# Two Helices on One Surface: A Minibinder against a YhcH/YjgK/YiaL Family Protein

## The starting design and how it sits

The target was a YhcH/YjgK/YiaL family protein from Clostridia, and the binder was a 77-residue minibinder. Both are numbered from the first residue shown.

Target sequence: MIIDTLDNLGFYFGMSKELDSAISVLKHYNLSALEAGEYPDFTDWSTDSVLKILEPEIVTDEKSIPWEYHENVIDVQCVLKGGSELIGYAPRNKLSGWEYDAEHDVAYSNDECNYLPLRLEEYDFAIFFPQDAHRKIKSSGTKGYHKVVFKVPVKKRSRWSF

Starting design: EEEEEEEEEEDVREMLEFIERLLEKLRERMGDEEYREKIRLLDEMKEEGGDAEEAQKLFIMIMELIRRYNKEEEEEE

Folding the sequences together gives this model.
């Protein structure tokens, strides 16, 4: 799991071509000008990446939201102007009772553990890899704030994958 | 002298290269007329020394097209 500010985004290039595309977009473009919605087919090398611009509902009371992870994507999240979020992090192997939905590539668990609270303020980002579980606890800040979510595929070597 | 100009030009060049690759991926869906229009805008920026603000505007236009195309697919049941 990675958590940092956009000013440090350049330190995270070089992990994969697909992730580098998402990092490049966050670094070079102001995504606050985009309307909320889904933007599929958004990579230099893959048709499976999706950019989402979300308008989270303001939630100041802690919710009982399931833990989640994704098996086949890296989840890149960035809070835009006016936003503030509290996200729970734990390694997925500290939780049990996972139910995996292959159609949507998401697993959920209602288990509990000691977890690390991550506070994402305006222009903070987090990267959750397949081994990282997360849970949104609070969404606060200015009503109508936007959040960027990149779903970036974890690439397999295609020569041997079939 | 030319070092700072090269840095600024390199940043904008990288933005325009990404935009060009994105247009190439969308070419078949976009159709020849709209593709040529967007490529013309891109070429004008390269020729006239467009800045980051102009590249941002073109990026937003292209992203809006992607969002519209995605919506149209959802409505074509």
């Amino acid at each position: 799991m990675i958590i940092d500010t956009l000013d440090n985004l350049g330190f995270y290039f070089g992990m994969s071509k697909e992730l580098d595309s998402a990092i490049s977009v966050l670094k070079h473009y102001n995504l606050s000008a985009l309307e909320a919605g889904e933007y599929p087919d958004f990579t230099d090398w893959s048709t499976d990446s999706v950019l989402k611009i979300l308008e989270p509902e303001i939630v100041t009371d802690e919710k009982s939201i399931p833990w989640e992870y994704h098996e086949n994507v890296i989840d890149v999240q960035c809070v835009l102007k006016g936003g503030s979020e509290l996200i729970g992090y734990a390694p997925r192997n500290k939780l049990s009772g996972w139910e995996y939905d292959a159609e949507h590539d998401v697993a959920y668990s209602n288990d509990e553990c000691n977890y690390l609270p991550l506070r994402l303020e305006e222009y903070d980002f987090a990267i959750f890899f397949p081994q990282d579980a997360h849970r949104k606890i609070k969404s606060s800040g200015t009503k109508g704030y936007h959040k960027v979510v990149f779903k970036v595929p974890v690439k397999k070597r295609s020569r041997w994958s079939f | 002298e030319e070092e700072e100009e090269e840095e600024e030009e390199e940043d904008v060049r990288e933005m325009l290269e990404f935009i060009e690759r994105l247009l190439e991926k969308l070419r078949e869906r976009m159709g020849d007329e709209e593709y040529r229009e967007k490529i013309r805008l891109l070429d004008e920026m390269k020729e006239e020394g467009g800045d980051a603000e102009e590249a941002q505007k073109l990026f937003i236009m292209i992203m809006e097209l992607i969002r519209r195309y995605n919506k149209e697919e959802e409505e074509e049941e």

Two binder helices, helix 1 and helix 3, met the target. On helix 1, E14 and M15 lay against the target's H28, and M15 also touched Y29 and formed a hydrogen bond to it through its own backbone. F18 reached V25 and F42, I19 reached Y29, and L22 covered F42. R21 formed a salt bridge with D44, while the side chain of K25 hydrogen-bonded to the target backbone at D41, T43 and S46.

On helix 3, Q56 hydrogen-bonded to the backbone of N30. F59, I60 and M63 formed a largely hydrophobic strip over Y29, L31, A33, L34, Y39 and F42. Further along, R67 paired with E35, I66 touched Y39, and N70 rested on P40. E64 sat near E35, a residue of the same charge.

The structures and the rankings described here were all computed; no measured affinity supports them.

## The H28 end of helix 1

The first variant carried one substitution, D11L, near the start of helix 1. Predicted binding was essentially unchanged, so the starting design remained the current lead. D11 had made no lasting contact with the target, whereas L11 lay against H28. Leucine replaced a charge with a greasy side chain, but one added contact at the edge may simply have been too little to matter.

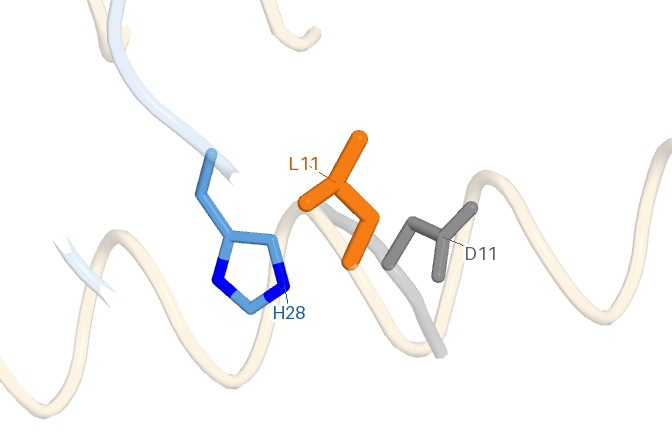
Close-up of D11L, with the old side chain in gray, the new one in orange and the target's H28 in blue. Only one of the repeated predictions is pictured each time, with dashes for its possible hydrogen bonds; the text follows the consensus of the predictions, so the two can differ.

## Helix 3 along the N30 to Y39 stretch

The next variant made the substitution Q56F on helix 3. It was predicted to diminish binding severely, and the current lead stayed in place. Q56 had touched N30 and hydrogen-bonded to its backbone. The model could not place the variant reliably, so its new contacts cannot be read. A likely factor is that phenylalanine's side chain cannot form the hydrogen bond that glutamine made.

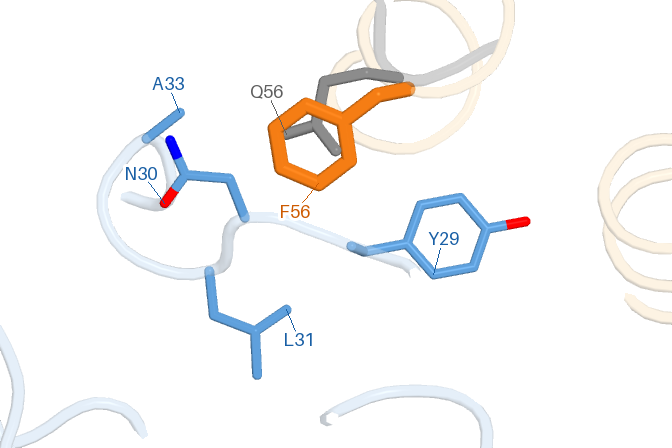
Close-up of Q56F, the variant laid onto the earlier design's pose, with target residues Y29, N30, L31 and A33.

E64N followed, also on helix 3. The prediction showed no real difference, and the lead was kept. E64 had sat close to the target's E35, negative beside negative; N64 removed that charge but made only a marginal contact with Y39. Relief from repulsion may have been small, or offset by something the contacts do not show.

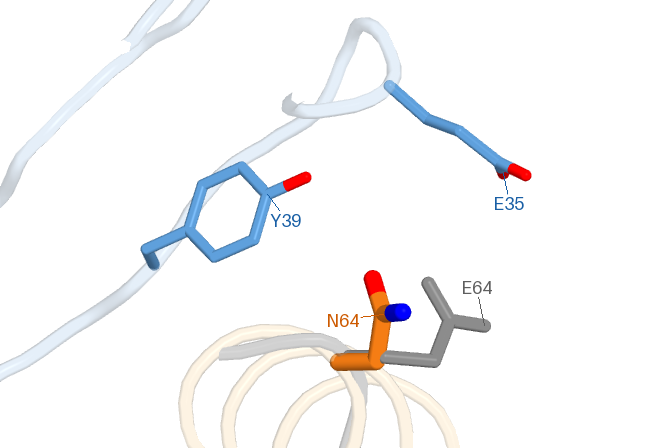
Close-up of E64N, with target residues E35 and Y39.

## Both helices, from H28 to L34

One variant combined three substitutions: E14M on helix 1, with Q56N and I60V on helix 3. It came out ahead in the prediction and became the current lead. M14 lost the steady contact that E14 had made with H28. N56 kept the hydrogen bond to the backbone of N30 and added contact with Y29, while V60 still covered A33 and L34. Elsewhere, K25 no longer packed against T43.

The shorter amide at position 56 evidently still suited N30. Because the three substitutions arrived together, however, the gain cannot be assigned to any one of them.

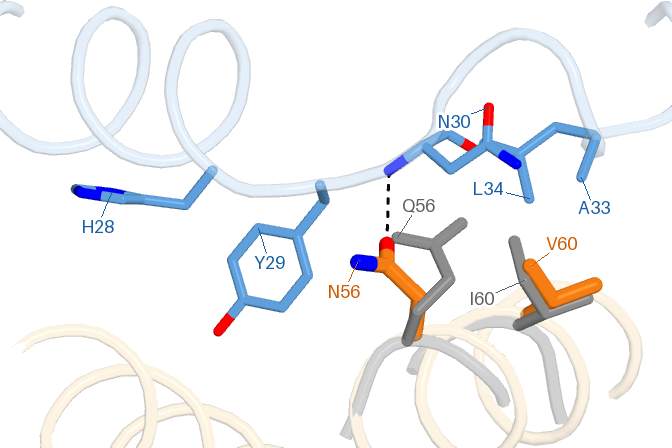
Close-up of Q56N and I60V, with target residues H28, Y29, N30, A33 and L34.

## Helix 1 from V25 to F42, and back to H28

F18M was tested on this new lead. Predicted binding was about level, so the lead did not change. F18 had touched V25, Y29 and F42; M18 kept V25 and Y29, gave up F42 and picked up S21. On helix 3, N56 lost its contact with Y29 and V60 lost A33. Methionine is also hydrophobic, which may be why the exchange was tolerated despite these shifts.

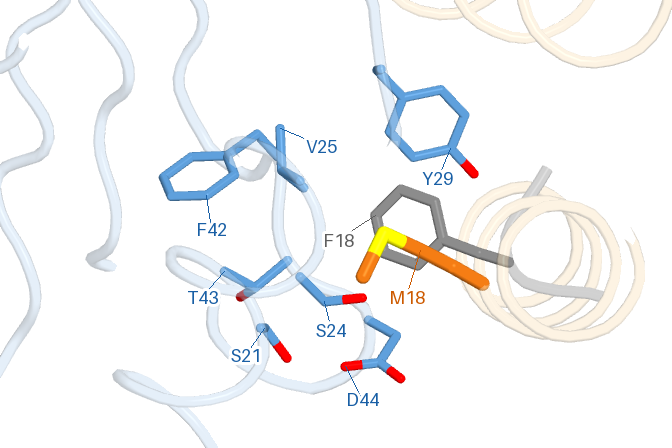
Close-up of F18M, with target residues S21, S24, V25, Y29, F42, T43 and D44.

L22I came next, one turn further along helix 1. It too was predicted to bind about as well as the lead, which was retained. L22 had packed against F42, and I22 met it only lightly, but I66 on helix 3 gained a contact with the same phenylalanine. That compensation may explain the even result.

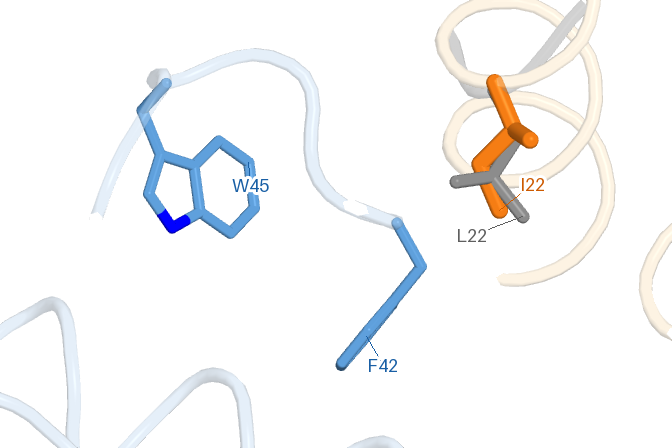
Close-up of L22I, with target residues F42 and W45.

D11L was then made again, this time in the background carrying M14, N56 and V60. Here the variant showed a predicted gain and became the current lead. D11 already lay against H28 in this background, and L11 did the same, while M15 lost its own H28 contact. The contact list therefore does not explain the gain. Leucine's hydrophobic character may suit H28 better than aspartate's charge, but the earlier level result shows that the benefit depended on the surrounding residues.

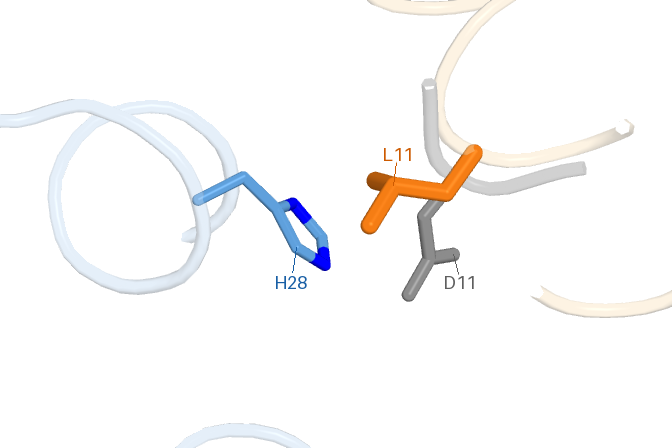
Close-up of D11L in the later background, with target residue H28.

## D44, F42 and the loop at D41

Another variant joined three substitutions: R21S on helix 1, and F59Y and N70G on helix 3. Its predicted binding was far weaker, and the lead stood. In the lead, R21 held a salt bridge with D44, F59 covered Y29 and L31, and N70 rested on P40. No reliable placement emerged for the variant, so the fate of each contact is unknown. Serine cannot replace arginine's charge, which may have contributed, but the three effects cannot be separated.

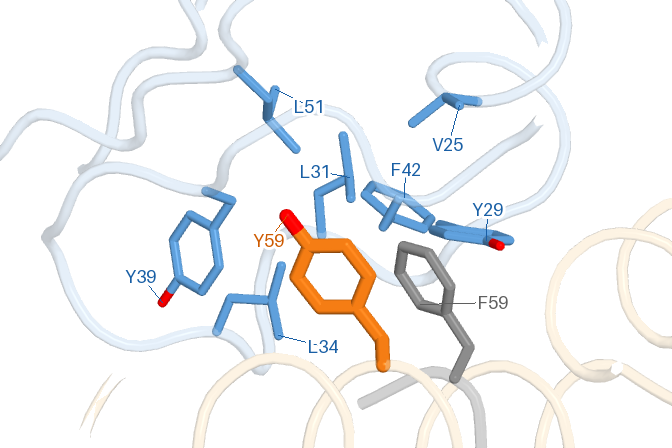
Close-up of F59Y, with target residues V25, Y29, L31, L34, Y39, F42 and L51.

L22I was also repeated, now with L11 present. This time the prediction showed a plain loss, and the lead was unchanged. Both L22 and I22 packed against F42, so the contacts do not account for the drop. The two side chains are equally greasy and differ only in shape.

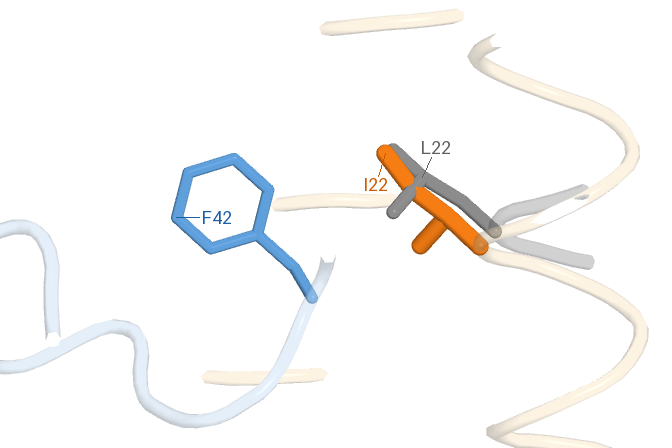
Close-up of L22I in the later background, with target residue F42.

K25V replaced a long, positively charged side chain near the end of helix 1. The variant fell far behind in the prediction, leaving the lead as it was. K25 had packed on D41 and hydrogen-bonded to its backbone; V25 scarcely met D41. In the same model, E64 came close to the like-charged E35. Valine's side chain can neither hydrogen-bond nor carry a charge beside D41, which probably accounts for much of the loss.

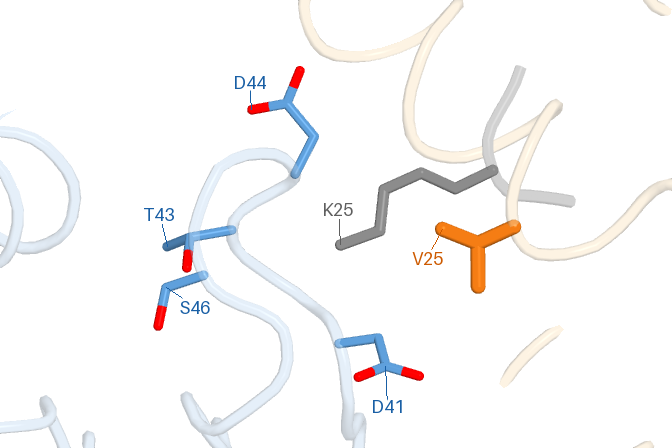
Close-up of K25V, with target residues D41, T43, D44 and S46.

## The middle of helix 3 and the N30 backbone

M63N placed a polar amide in the hydrophobic strip of helix 3. The predicted loss was large, and the lead was kept. M63 had packed against L34, Y39 and F42. The variant could not be positioned with confidence, so no replacement contacts can be described. Asparagine is probably too polar to be comfortable among these mostly hydrophobic neighbors.

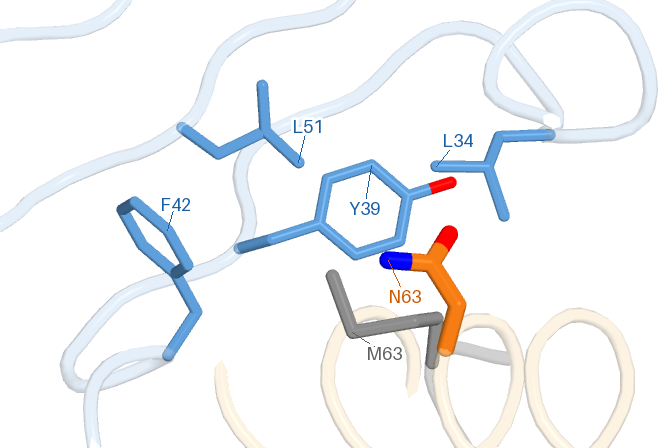
Close-up of M63N, the variant laid onto the earlier design's pose, with target residues L34, Y39, F42 and L51.

N56T altered the position that had earlier changed from glutamine to asparagine. Binding was predicted to be much weaker, and the lead held. N56 had hydrogen-bonded to the backbone of both H28 and N30; T56 still touched Y29 and N30 but made neither bond. The K25 hydrogen bond to D41 disappeared too. M15 gained H28, and F18 exchanged Y29 for T43. The loss of the amide's hydrogen bonds is the likeliest reason for the drop.

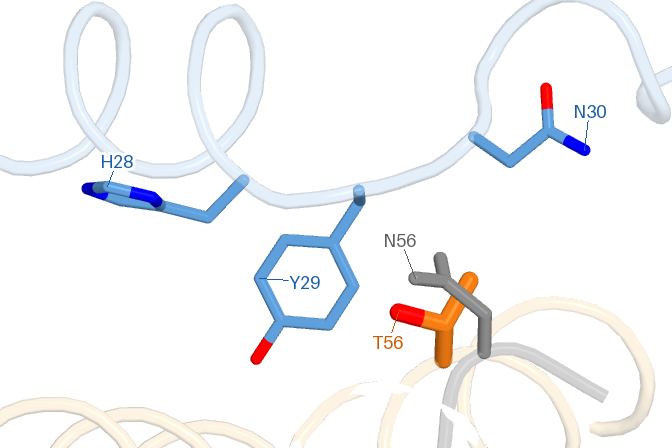
Close-up of N56T, with target residues H28, Y29 and N30.

## The charged rim and Y29

A further variant brought together R21E on helix 1 with V60L and R67N on helix 3. It came out far behind in the prediction, so the lead did not move. E21 sat near D44, putting like charges where a salt bridge had been. L60 kept A33 and L34. N67 hydrogen-bonded to E35 and still touched Y39, but no longer reached G37. N70 lost P40, and E74 moved away from the like-charged E38. The charge reversal at position 21 may have hurt most, though the combination does not prove it.

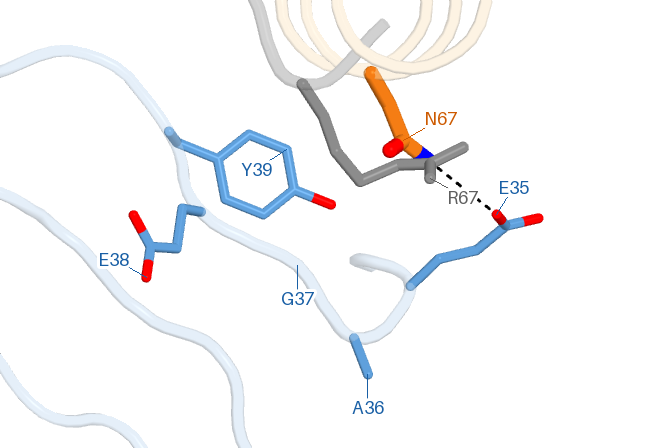
Close-up of R67N, with target residues E35, A36, G37, E38 and Y39.

M15I exchanged one hydrophobic residue for another. Even so, it was predicted to diminish binding greatly, and the lead remained. I15 still packed on Y29, but the hydrogen bond from the binder's backbone at this position to Y29 was gone. That lost bond may be the cause, since greasy contact alone was preserved.

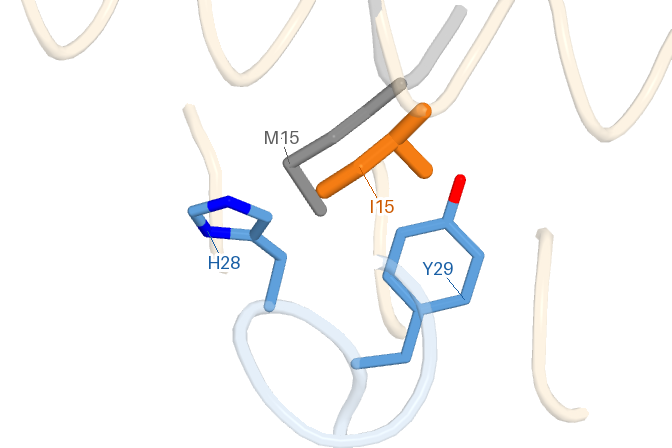
Close-up of M15I, with target residues H28 and Y29.

## Around F42, A33 and L34

L22W introduced a much larger aromatic residue at position 22. The prediction placed it far below the lead, which was kept. W22 left F42, packing instead on D41 and hydrogen-bonding to its backbone. Meanwhile, M15 lost its backbone bond to Y29, F18 lost V25 and Y29, and E64 came near E35. Tryptophan's bulk probably disturbed the neighboring contacts more than its new bond could repay.

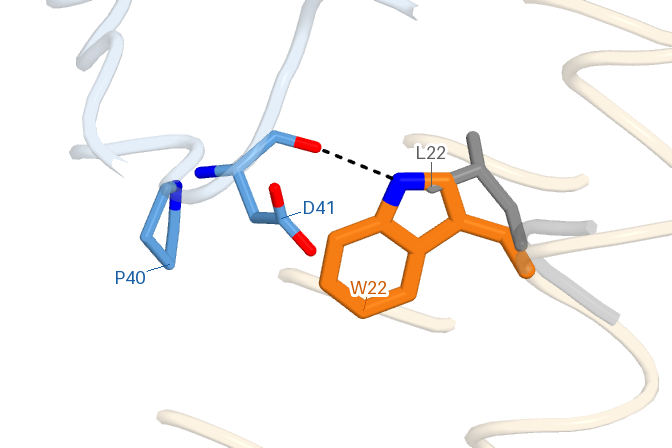
Close-up of L22W, the old binder laid onto the new pose, with target residues P40 and D41.

V60D put a negative charge where valine had covered A33 and L34. Predicted binding collapsed, and the lead was unchanged. The model gave no dependable position for the variant, so D60's surroundings remain unknown. A charged side chain is likely to be a poor partner for alanine and leucine.

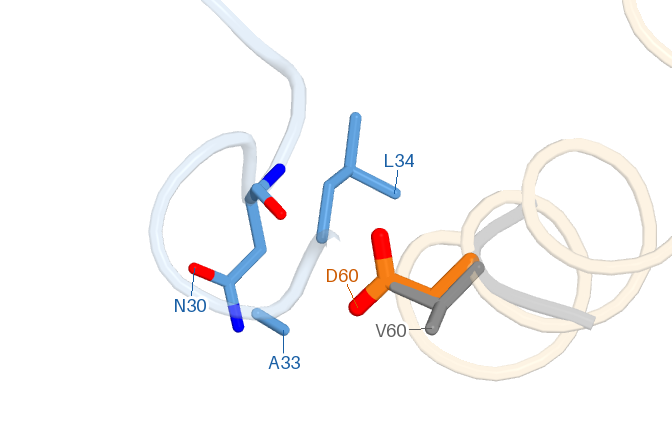
Close-up of V60D, the variant laid onto the earlier design's pose, with target residues N30, A33 and L34.

M63L kept position 63 hydrophobic. The variant was predicted to boost binding and became the current lead. L63 touched the same L34, Y39 and F42 as M63 had. Elsewhere, F18 gained T43 and D44, and F59 exchanged L31 for V25, while N56 lost its bond to H28 and its contact with Y29. These mixed shifts do not clearly explain the gain, though leucine plainly suited the greasy surroundings.

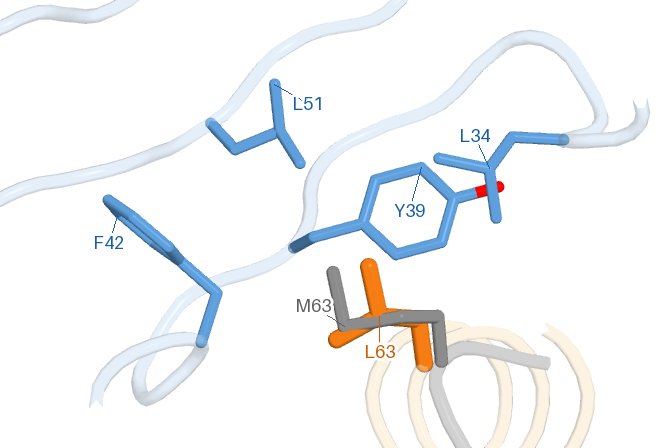
Close-up of M63L, with target residues L34, Y39, F42 and L51.

## The assembled design

This last lead was the overall best, and it was predicted to bind far more strongly than the starting design. It carried D11L, E14M, Q56N, I60V and M63L.

Final design: EEEEEEEEEELVRMMLEFIERLLEKLRERMGDEEYREKIRLLDEMKEEGGDAEEANKLFVMILELIRRYNKEEEEEE

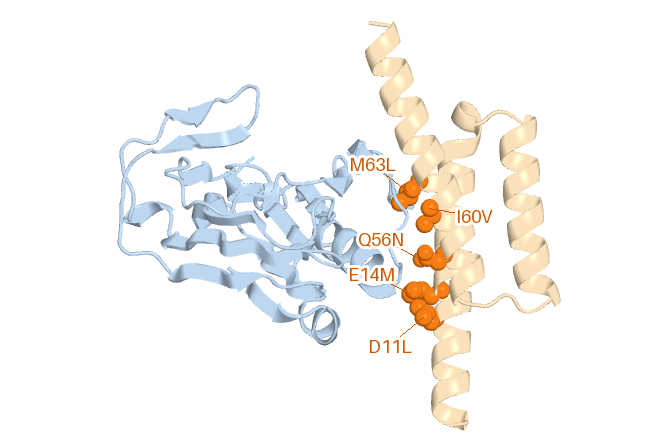
The whole final complex, with the target in pale blue, the binder in pale orange and the side chains that differ from the start as orange spheres.

## What this target wants from a binder

The predictions favor a hydrophobic strip on helix 3. Position 63, facing L34, Y39 and F42, did best with leucine, accepted methionine and fared badly with asparagine. Position 60, beside A33 and L34, needs a greasy side chain: valine served well, and aspartate was heavily penalized. Leucine there was seen only in a losing combination, so it remains unjudged.

Position 56 calls for a side chain that can hydrogen-bond to the backbone of N30. Asparagine is the favored choice, although its arrival was bundled with other changes; phenylalanine and threonine both fell far behind.

On helix 1, position 15 favors methionine over isoleucine, along with the backbone hydrogen bond to Y29. Position 22 favors leucine against F42: isoleucine ranged from neutral to worse, and tryptophan was much worse. Position 18 accepted either phenylalanine or methionine. Leucine at position 11, near H28, helped only in the later background.

Charge matters around the loop. Lysine at position 25 is strongly favored over valine near D41. Arginine at position 21 is a sensible match for D44, and arginine at 67 for E35, but their replacements were tested only in combinations. Removing the negative charge at position 64, near E35, brought no predicted benefit.

The things to avoid are polar or charged residues in the hydrophobic strip, loss of the hydrogen bonds to N30 and D41, and oversized side chains beside F42. A substitution is also best retested when its surroundings change, as positions 11 and 22 both showed.